# Mutating a helical minibinder against Staphylococcus aureus ribosomal protein bS20

Target, small ribosomal subunit protein bS20: MANIKSAIKRVKTTEKAEARNISQKSAMRTAVKNAKTAVSNNADNKNELVSLAVKLVDKAAQSNLIHSNKADRIKSQLMTANK

Starting binder, 69 residues: DEESSSSSESRREQVLDLLENAAEIASIAAEVVRDAIRSGSSLESVLSILREAASLMEETFETAERILQ

The predicted pose of the binder on its target:
């Protein structure tokens, strides 16, 4: 009985952190997508959008939302596409 | 206290966390803007950074508003 209530409490706490983590990852993914689109279109703001995306990727890695290897790969893709 | 105990408390905490995420986006965008100005980026490019950040924050605000409903 007490263990089941403790497990339910942990699930609710995990859902709280999950909402923030989902939002943070979503913002990062959108910024990366928009940066890649700007590079593909050779938009005047492509360098600035890449910089924003890189910083959001770094923040996600610092928060352990993505592995550092994944963060490095995303940043490499952005820098290579921006050549 | 003014709302249902467990459910309202959890939603309030989710909203606060989301607002902190939005503040973090604004902080990062400010850093990018400062760097862009120092690099001589056009005013239009600088404004586009702010427009992108505002769009990301708006998505977060909409999520927070849905949780408060």
């Amino acid at each position: 009985m007490a263990n089941i209530k403790s497990a339910i409490k942990r699930v609710k706490t995990t859902e709280k952190a999950e909402a923030r983590n989902i939002s943070q990852k979503s913002a990062m993914r959108t910024a990366v997508k928009n940066a890649k689109t700007a590079v593909s279109n050779n938009a005047d703001n492509k360098n600035e959008l890449v910089s924003l995306a890189v910083k959001l990727v770094d923040k996600a890695a610092q928060s352990n939302l993505i592995h550092s290897n994944k963060a490095d790969r995303i940043k490499s893709q952005l820098m290579t596409a921006n050549k | 206290d003014e709302e249902s105990s467990s459910s309202s408390e959890s939603r309030r905490e989710q909203v606060l966390d989301l607002l902190e995420n939005a503040a973090e986006i604004a902080s990062i965008a400010a850093e990018v803007v400062r760097d862009a100005i120092r690099s001589g980026s056009s005013l239009e490019s600088v404004l586009s950074i702010l427009r992108e950040a505002a769009s990301l924050m708006e998505e977060t605000f909409e999520t927070a508003e849905r949780i408060l409903q």

The site ran along the target's helices. Binder helix 1 faced a basic stretch, target Lys12, Lys16 and Arg20, and continued past target Lys55 and Lys59. Binder helix 2 covered target Ser23, Ala27, Thr30 and Asn34, along with the patch around target Asn45, Glu48, Leu49 and Leu52.

Every structure and binding outcome here came from prediction, with nothing measured in the lab. Mutations always refer to the binder, and each variant was compared with the template, meaning the best design up to that point.

## Variant 1

In Asp35→Gln/Ala36→Tyr/Leu56→Asp, the main contact at stake was Leu56 against target Ala27 and Thr30. Asp35 and Ala36 only grazed target Lys55 and Glu48, respectively.

The predicted effect was strongly negative, and the binder could not be placed reliably. Putting a carboxylate against a largely nonpolar patch may have been costly, although that mutation was not tested alone.

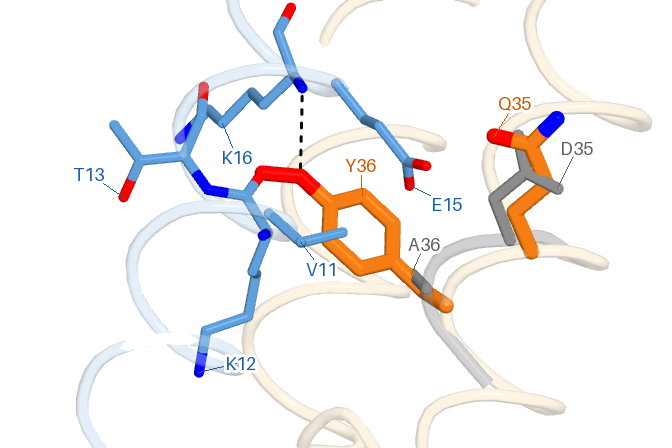
Ala36→Tyr/Asp35→Gln near target Lys12, Glu15 and Lys16, with the template overlaid on the variant's pose (old side chains gray, new orange, target blue). These views use one predicted model apiece and draw its polar contacts as dashes; the text follows the consensus of the predictions, so the two can differ.

## Variant 2

Gln14→Tyr/Val32→Glu/Ile49→Asn touched both helices. Gln14 had rested on target Lys16, Val32 on target Ser51, Leu52 and Lys55, and Ile49 on target Glu48.

No dependable pose emerged, and the predicted effect was strongly negative. Making two hydrophobic contact residues polar plausibly undermined the packing.

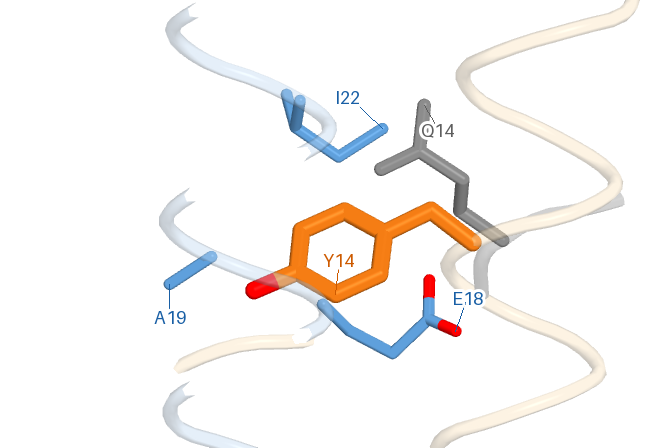
Gln14→Tyr near target Glu18, Ala19 and Ile22, with the template overlaid.

## Variant 3

Glu13→Asp/Gln14→Asp/Glu52→Gln shortened two neighbors of target Lys16 and neutralized Glu52, which hydrogen-bonded to target Asn34 and lay against target Leu49 and Leu52.

The predicted effect was negative. Gln52 kept those contacts and Asp13 paired with target Lys12, but Asp14 disengaged and binder Glu31 lost its salt bridge to target Lys55. Other bridges formed, so the contacts did not clearly explain the decline.

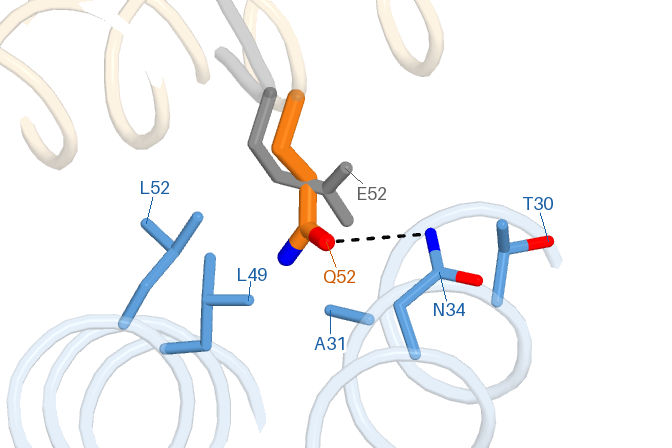
Glu52→Gln among target Asn34, Leu49 and Leu52.

## Variant 4

Before Asp17→Glu/Ser45→Gly/Ser48→Ala, Asp17 leaned on target Arg20. Both serines touched target Asn45, with Ser48 also hydrogen-bonding to it.

With a positive predicted effect, this became the template. Glu17 formed a salt bridge with target Arg20 and also reached target Lys16, probably thanks to its extra methylene. That may have outweighed the lost hydrogen bond, while Ala48 still touched target Asn45.

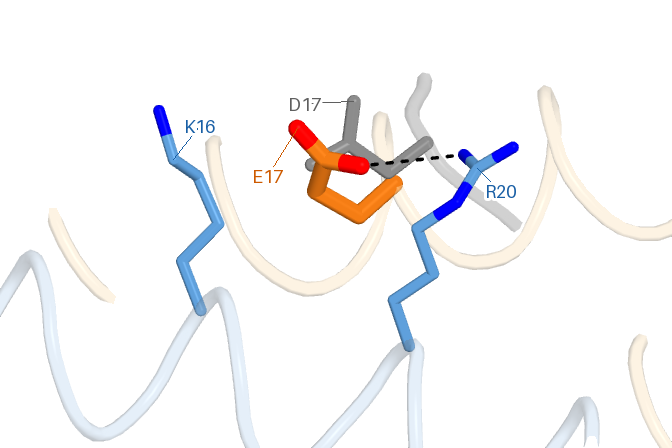
Asp17→Glu beside target Lys16 and Arg20.

## Variant 5

Next came Ser6→Glu/Glu24→Asp/Ala48→Ser/Glu52→Val. Ser6 had skimmed target Ile8 and Lys12, Glu24 paired with target Lys59, Ala48 touched target Asn45, and Glu52 hydrogen-bonded to target Asn34.

The predicted effect was roughly neutral, so the template stayed. Glu6 and Asp24 bridged to target Lys12 and Arg20, respectively, and Ser48 regained its hydrogen bond. Val52 still met target Leu49 and Leu52 but lost target Asn34. Gains and losses perhaps canceled.

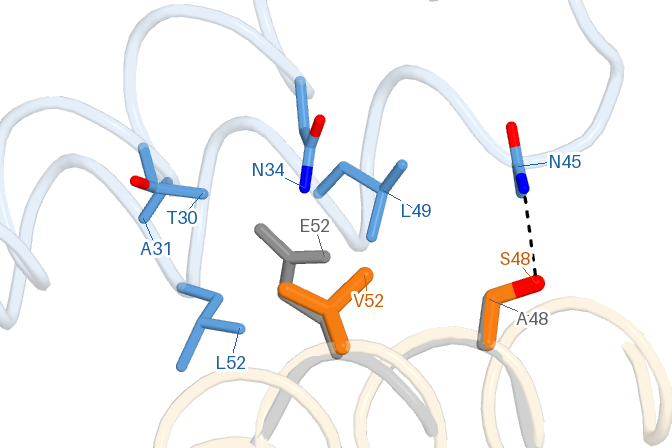
Glu52→Val/Ala48→Ser with target Asn34, Asn45, Leu49 and Leu52.

## Variant 6

Val32→Asp/Ser42→Asp/Glu52→Trp/Leu56→Tyr replaced Val32 and Glu52, both against target Leu52, and Leu56, over target Ala27 and Thr30. Ser42, in the binder's loop, had no consistent partner.

The predicted effect was sharply negative, leaving the pose uncertain. Two bulky aromatics could have crowded the helix 2 face, and the charge at position 32 may have added a penalty.

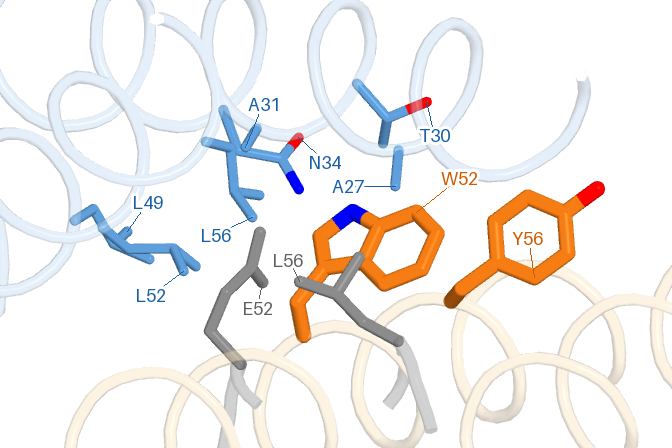
Glu52→Trp/Leu56→Tyr with target Ala27, Thr30, Asn34 and Leu52.

## Variant 7

The mutations were Glu13→Lys/Glu20→Leu/Ile28→Met/Gly45→Tyr. Ile28 had nestled among target Lys55, Leu56 and Lys59, and Glu20 paired with target Arg20. Glu13 brushed target Lys16, and Gly45 target Asn45 and Glu48.

A large negative predicted effect followed, without a credible pose. Lys13 may have been repelled by the basic stretch, and flexible methionine may have fitted less well than branched isoleucine.

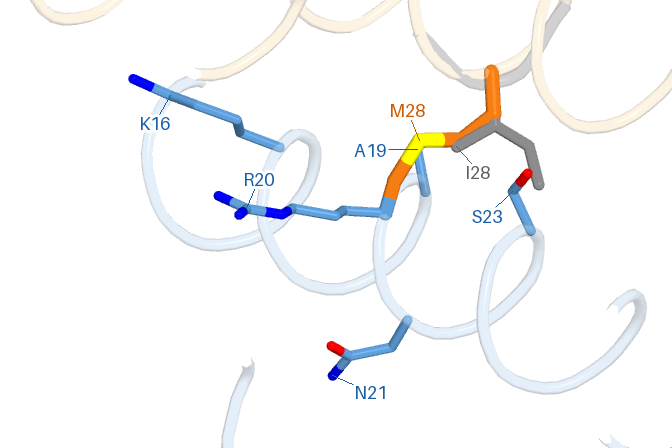
Ile28→Met near target Lys16, Arg20 and Ser23, with the template overlaid.

## Variant 8

Gln14→His/Glu24→Gln/Ile49→Lys altered the contacts of Gln14 with target Glu15 and Ala19, Glu24 with target Lys59, and Ile49 with target Glu48.

Here the predicted effect was strongly negative, and no pose was trustworthy. Lysine beside a target glutamate looks attractive, but position 49 may have needed compact hydrophobic packing more than an opposite charge.

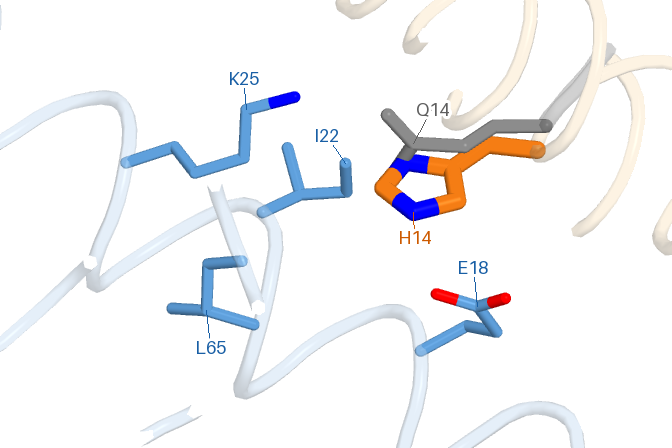
Gln14→His near target Glu18, Ile22 and Lys25, with the template overlaid.

## Variant 9

Of the residues changed in Glu24→Asp/Val46→Ile/Arg51→Gln/Thr60→Asp, Glu24 had bridged to target Lys59 and Thr60 hydrogen-bonded to target Ser23. The others lacked lasting target contacts.

The predicted effect was positive, and all four mutations were carried forward. Asp24 switched to target Arg20, Asp60 kept the hydrogen bond, and binder Asn21 settled against target Ser23. Asp24 had also appeared in neutral variant 5, so the gain may instead reflect a more negative binder facing a basic target.

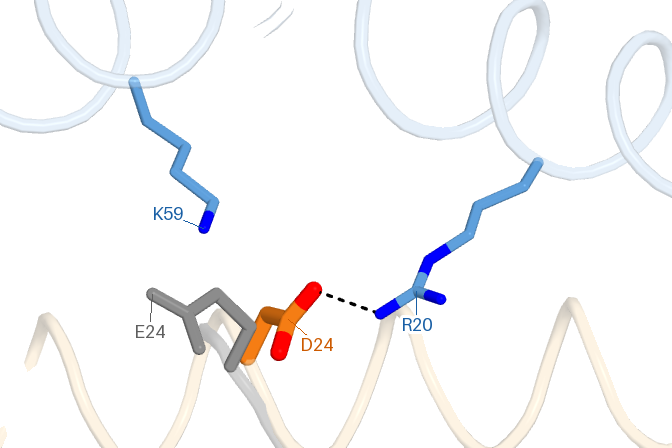
Glu24→Asp with target Arg20 and Lys59.

## Variant 10

Glu9→Arg/Glu17→Asp/Val32→Ile/Asp60→Ile changed the salt-bridge partners of target Lys12 and Arg20, the valine against target Ser51, Leu52 and Lys55, and the hydrogen-bond partner of target Ser23.

Placement became unreliable, with a strongly negative predicted effect. Reversing one charge, shortening an acid and removing another probably eroded the electrostatic match. Whether isoleucine was too large at position 32 could not be separated out.

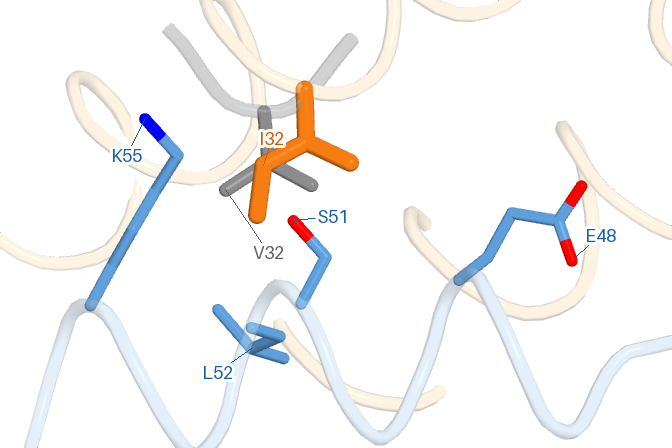
Val32→Ile beside target Ser51, Leu52 and Lys55.

## Variant 11

In Asp24→Tyr/Ile28→Asp/Ala48→His/Ile49→Phe, Asp24 had been paired with target Arg20, and Ile28 seated on target Lys55, Leu56 and Lys59. Ala48 and Ile49 met target Asn45 and Glu48, respectively.

The predicted effect was heavily negative, with no convincing pose. Despite the nearby lysines, position 28 probably needed to cover their aliphatic stems, a job poorly suited to aspartate. The three new rings may also have clashed.

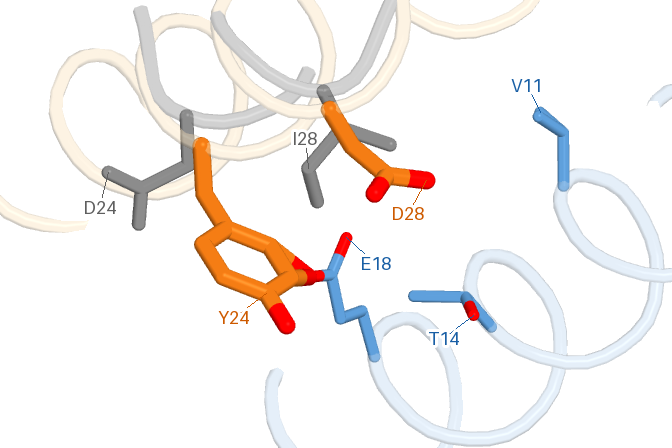
Ile28→Asp/Asp24→Tyr near target Val11, Thr14 and Glu18, with the template overlaid.

## Variant 12

Glu20→Leu/Val32→Thr/Thr63→Glu/Glu65→Ile involved one close contact residue, Val32, on target Ser51, Leu52 and Lys55. Glu20 by now only grazed target Arg20, and the other two had no regular partner.

A slightly positive predicted effect made this the template. Threonine, branched like valine and similar in size, preserved the packing. Leu20 remained marginal, Glu63 and Ile65 stayed unengaged, and binder Glu31 lost its bridge to target Lys55, so the contacts left the small gain unexplained.

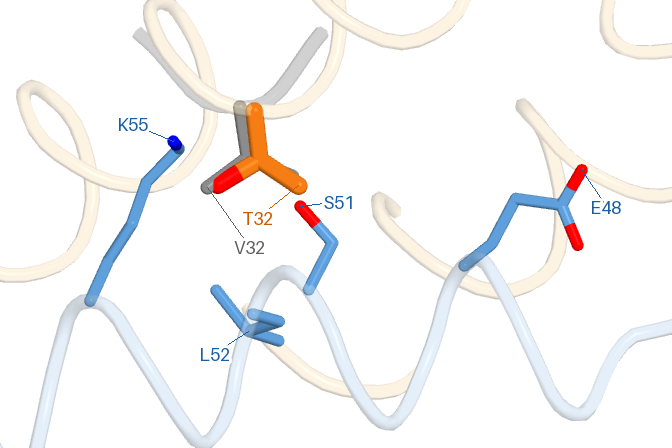
Val32→Thr beside target Ser51, Leu52 and Lys55.

## Variant 13

Gln14→Phe/Ile28→Glu/Asp35→Tyr/Leu56→Gly followed. Gln14 had touched target Ala19, Ile28 and Asp35 both engaged target Lys55, and Leu56 covered target Ala27 and Thr30.

The predicted effect proved strongly negative, and the pose was unresolved. Losing hydrophobic packing on both helices was a likely cause, and glycine may also have loosened helix 2.

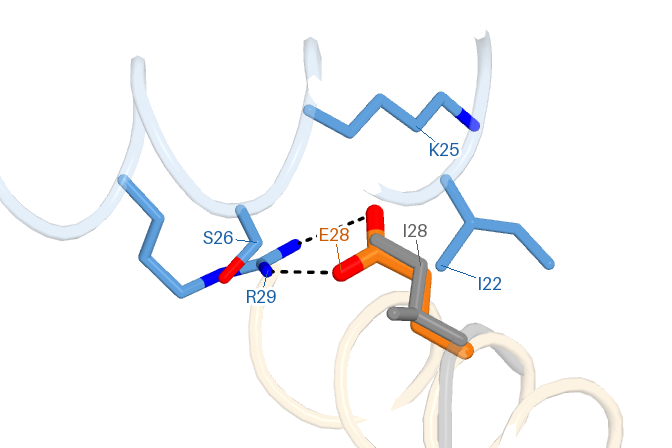
Ile28→Glu near target Ile22, Lys25 and Arg29, with the template overlaid.

## Variant 14

Before Gln14→Arg/Leu20→Glu/Thr32→Asp/Ser41→Asn, Gln14 met target Ala19, Leu20 brushed target Arg20, Thr32 sat on target Ser51, Leu52 and Lys55, and Ser41 hydrogen-bonded to target Glu48.

The predicted effect was negative despite added polar contacts. Asp32 hydrogen-bonded to target Ser51 and the backbone of target Leu52, and bridged to target Lys55. Glu20 paired with target Arg20, while Arg14 and Asn41 retained the old partners. Stripping water from Asp32 may have cost more than the new bonds repaid.

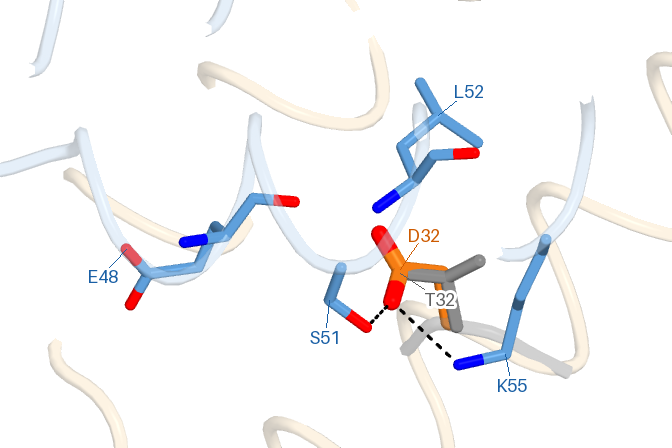
Thr32→Asp beside target Ser51, Leu52 and Lys55.

## Variant 15

Ser6→Leu/Ser10→Tyr/Gly45→Lys/Ala48→Thr enlarged four small residues. Ser10 had hydrogen-bonded to target Glu15 and Ala48 touched target Asn45. Ser6 skimmed target Ile8 and Lys12, and Gly45 target Glu48.

Overall, the predicted effect was negative. Each new side chain lay against the target, but the hydrogen bond at position 10 disappeared, as did the bridge from binder Glu17 to target Arg20. Added bulk may have nudged helix 1 out of position.

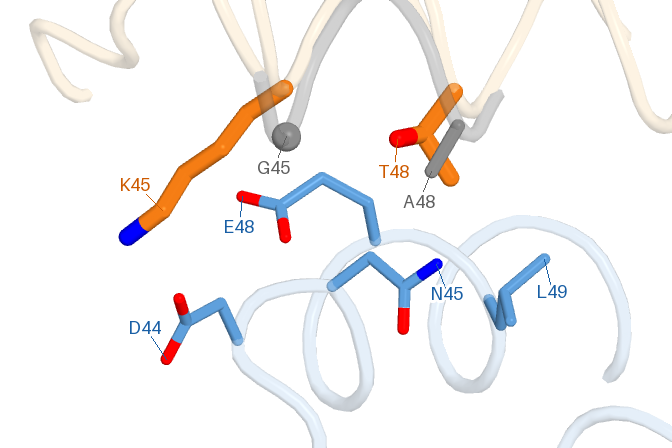
Ala48→Thr/Gly45→Lys with target Asp44, Asn45, Glu48 and Leu49.

## Variant 16

Glu13→His/Leu18→Thr/Leu20→Glu/Asp60→Ala replaced Glu13, resting on target Lys16, and Asp60, hydrogen-bonded to target Ser23. Leu18 lightly touched target Ala19 and Ser23, and Leu20 target Arg20.

This combination had a negative predicted effect. His13 disengaged and Ala60 lost the hydrogen bond, although binder Glu63 picked up target Ser23. Glu20 paired with target Arg20 while binder Glu17 lost its bridge there, possibly a poor trade.

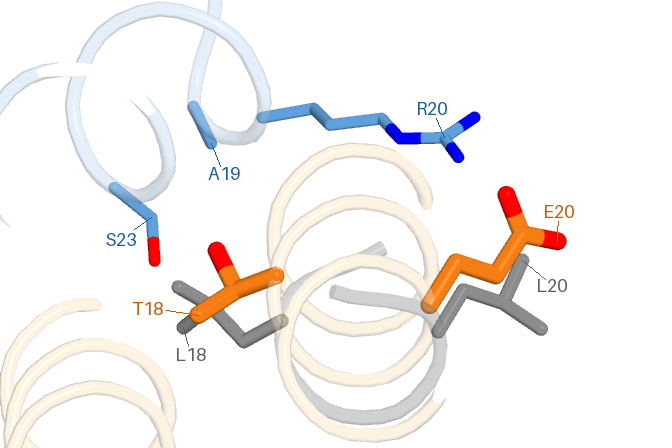
Leu18→Thr/Leu20→Glu with target Ala19, Arg20 and Ser23.

## The final design and what the target wants

Variant 12 was the best overall, combining the mutations of variants 4, 9 and 12. Its predicted binding was far better than the starting binder's, and its interface was modeled with confidence.

Final binder: DEESSSSSESRREQVLELLLNAADIASIAAETVRDAIRSGSSLEGILAILQEAASLMEEDFEEAIRILQ

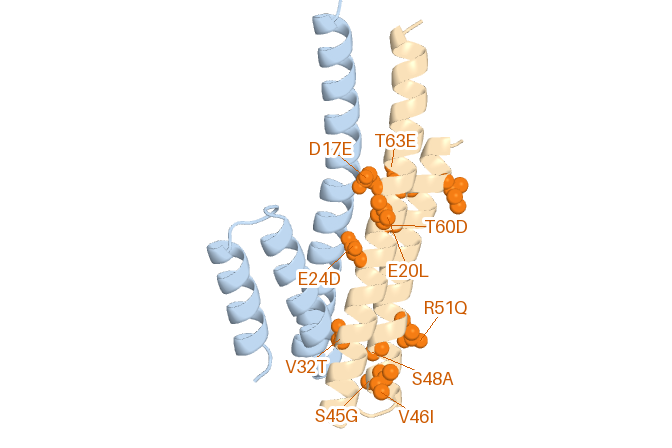
The final complex, with the target pale blue, the binder pale orange and side chains that differ from the start as orange spheres.

The predictions favored aliphatic packing from both helices: binder Ile28 on target Lys55, Leu56 and Lys59, binder Ile49 on target Glu48, and binder Leu56 on target Ala27 and Thr30. Every variant that changed one of these lost its reliable pose, though always alongside other mutations. Binder position 32 did best with a small, branched, uncharged residue, valine or threonine.

Around that packing, they favored acids facing the target's bases: binder Glu9 at target Lys12, binder Glu17 and Asp24 at target Arg20, and binder Asp35 at target Lys55. Hydrogen bonds completed the interface, from binder Ser10, Ser41, Glu52 and Asp60 to target Glu15, Glu48, Asn34 and Ser23, respectively.

They disfavored combinations that put charge at binder positions 28, 32, 49 or 56, aromatic bulk on the contact face of helix 2, or positive residues opposite the basic stretch. Extra contacts alone did not ensure better predicted binding.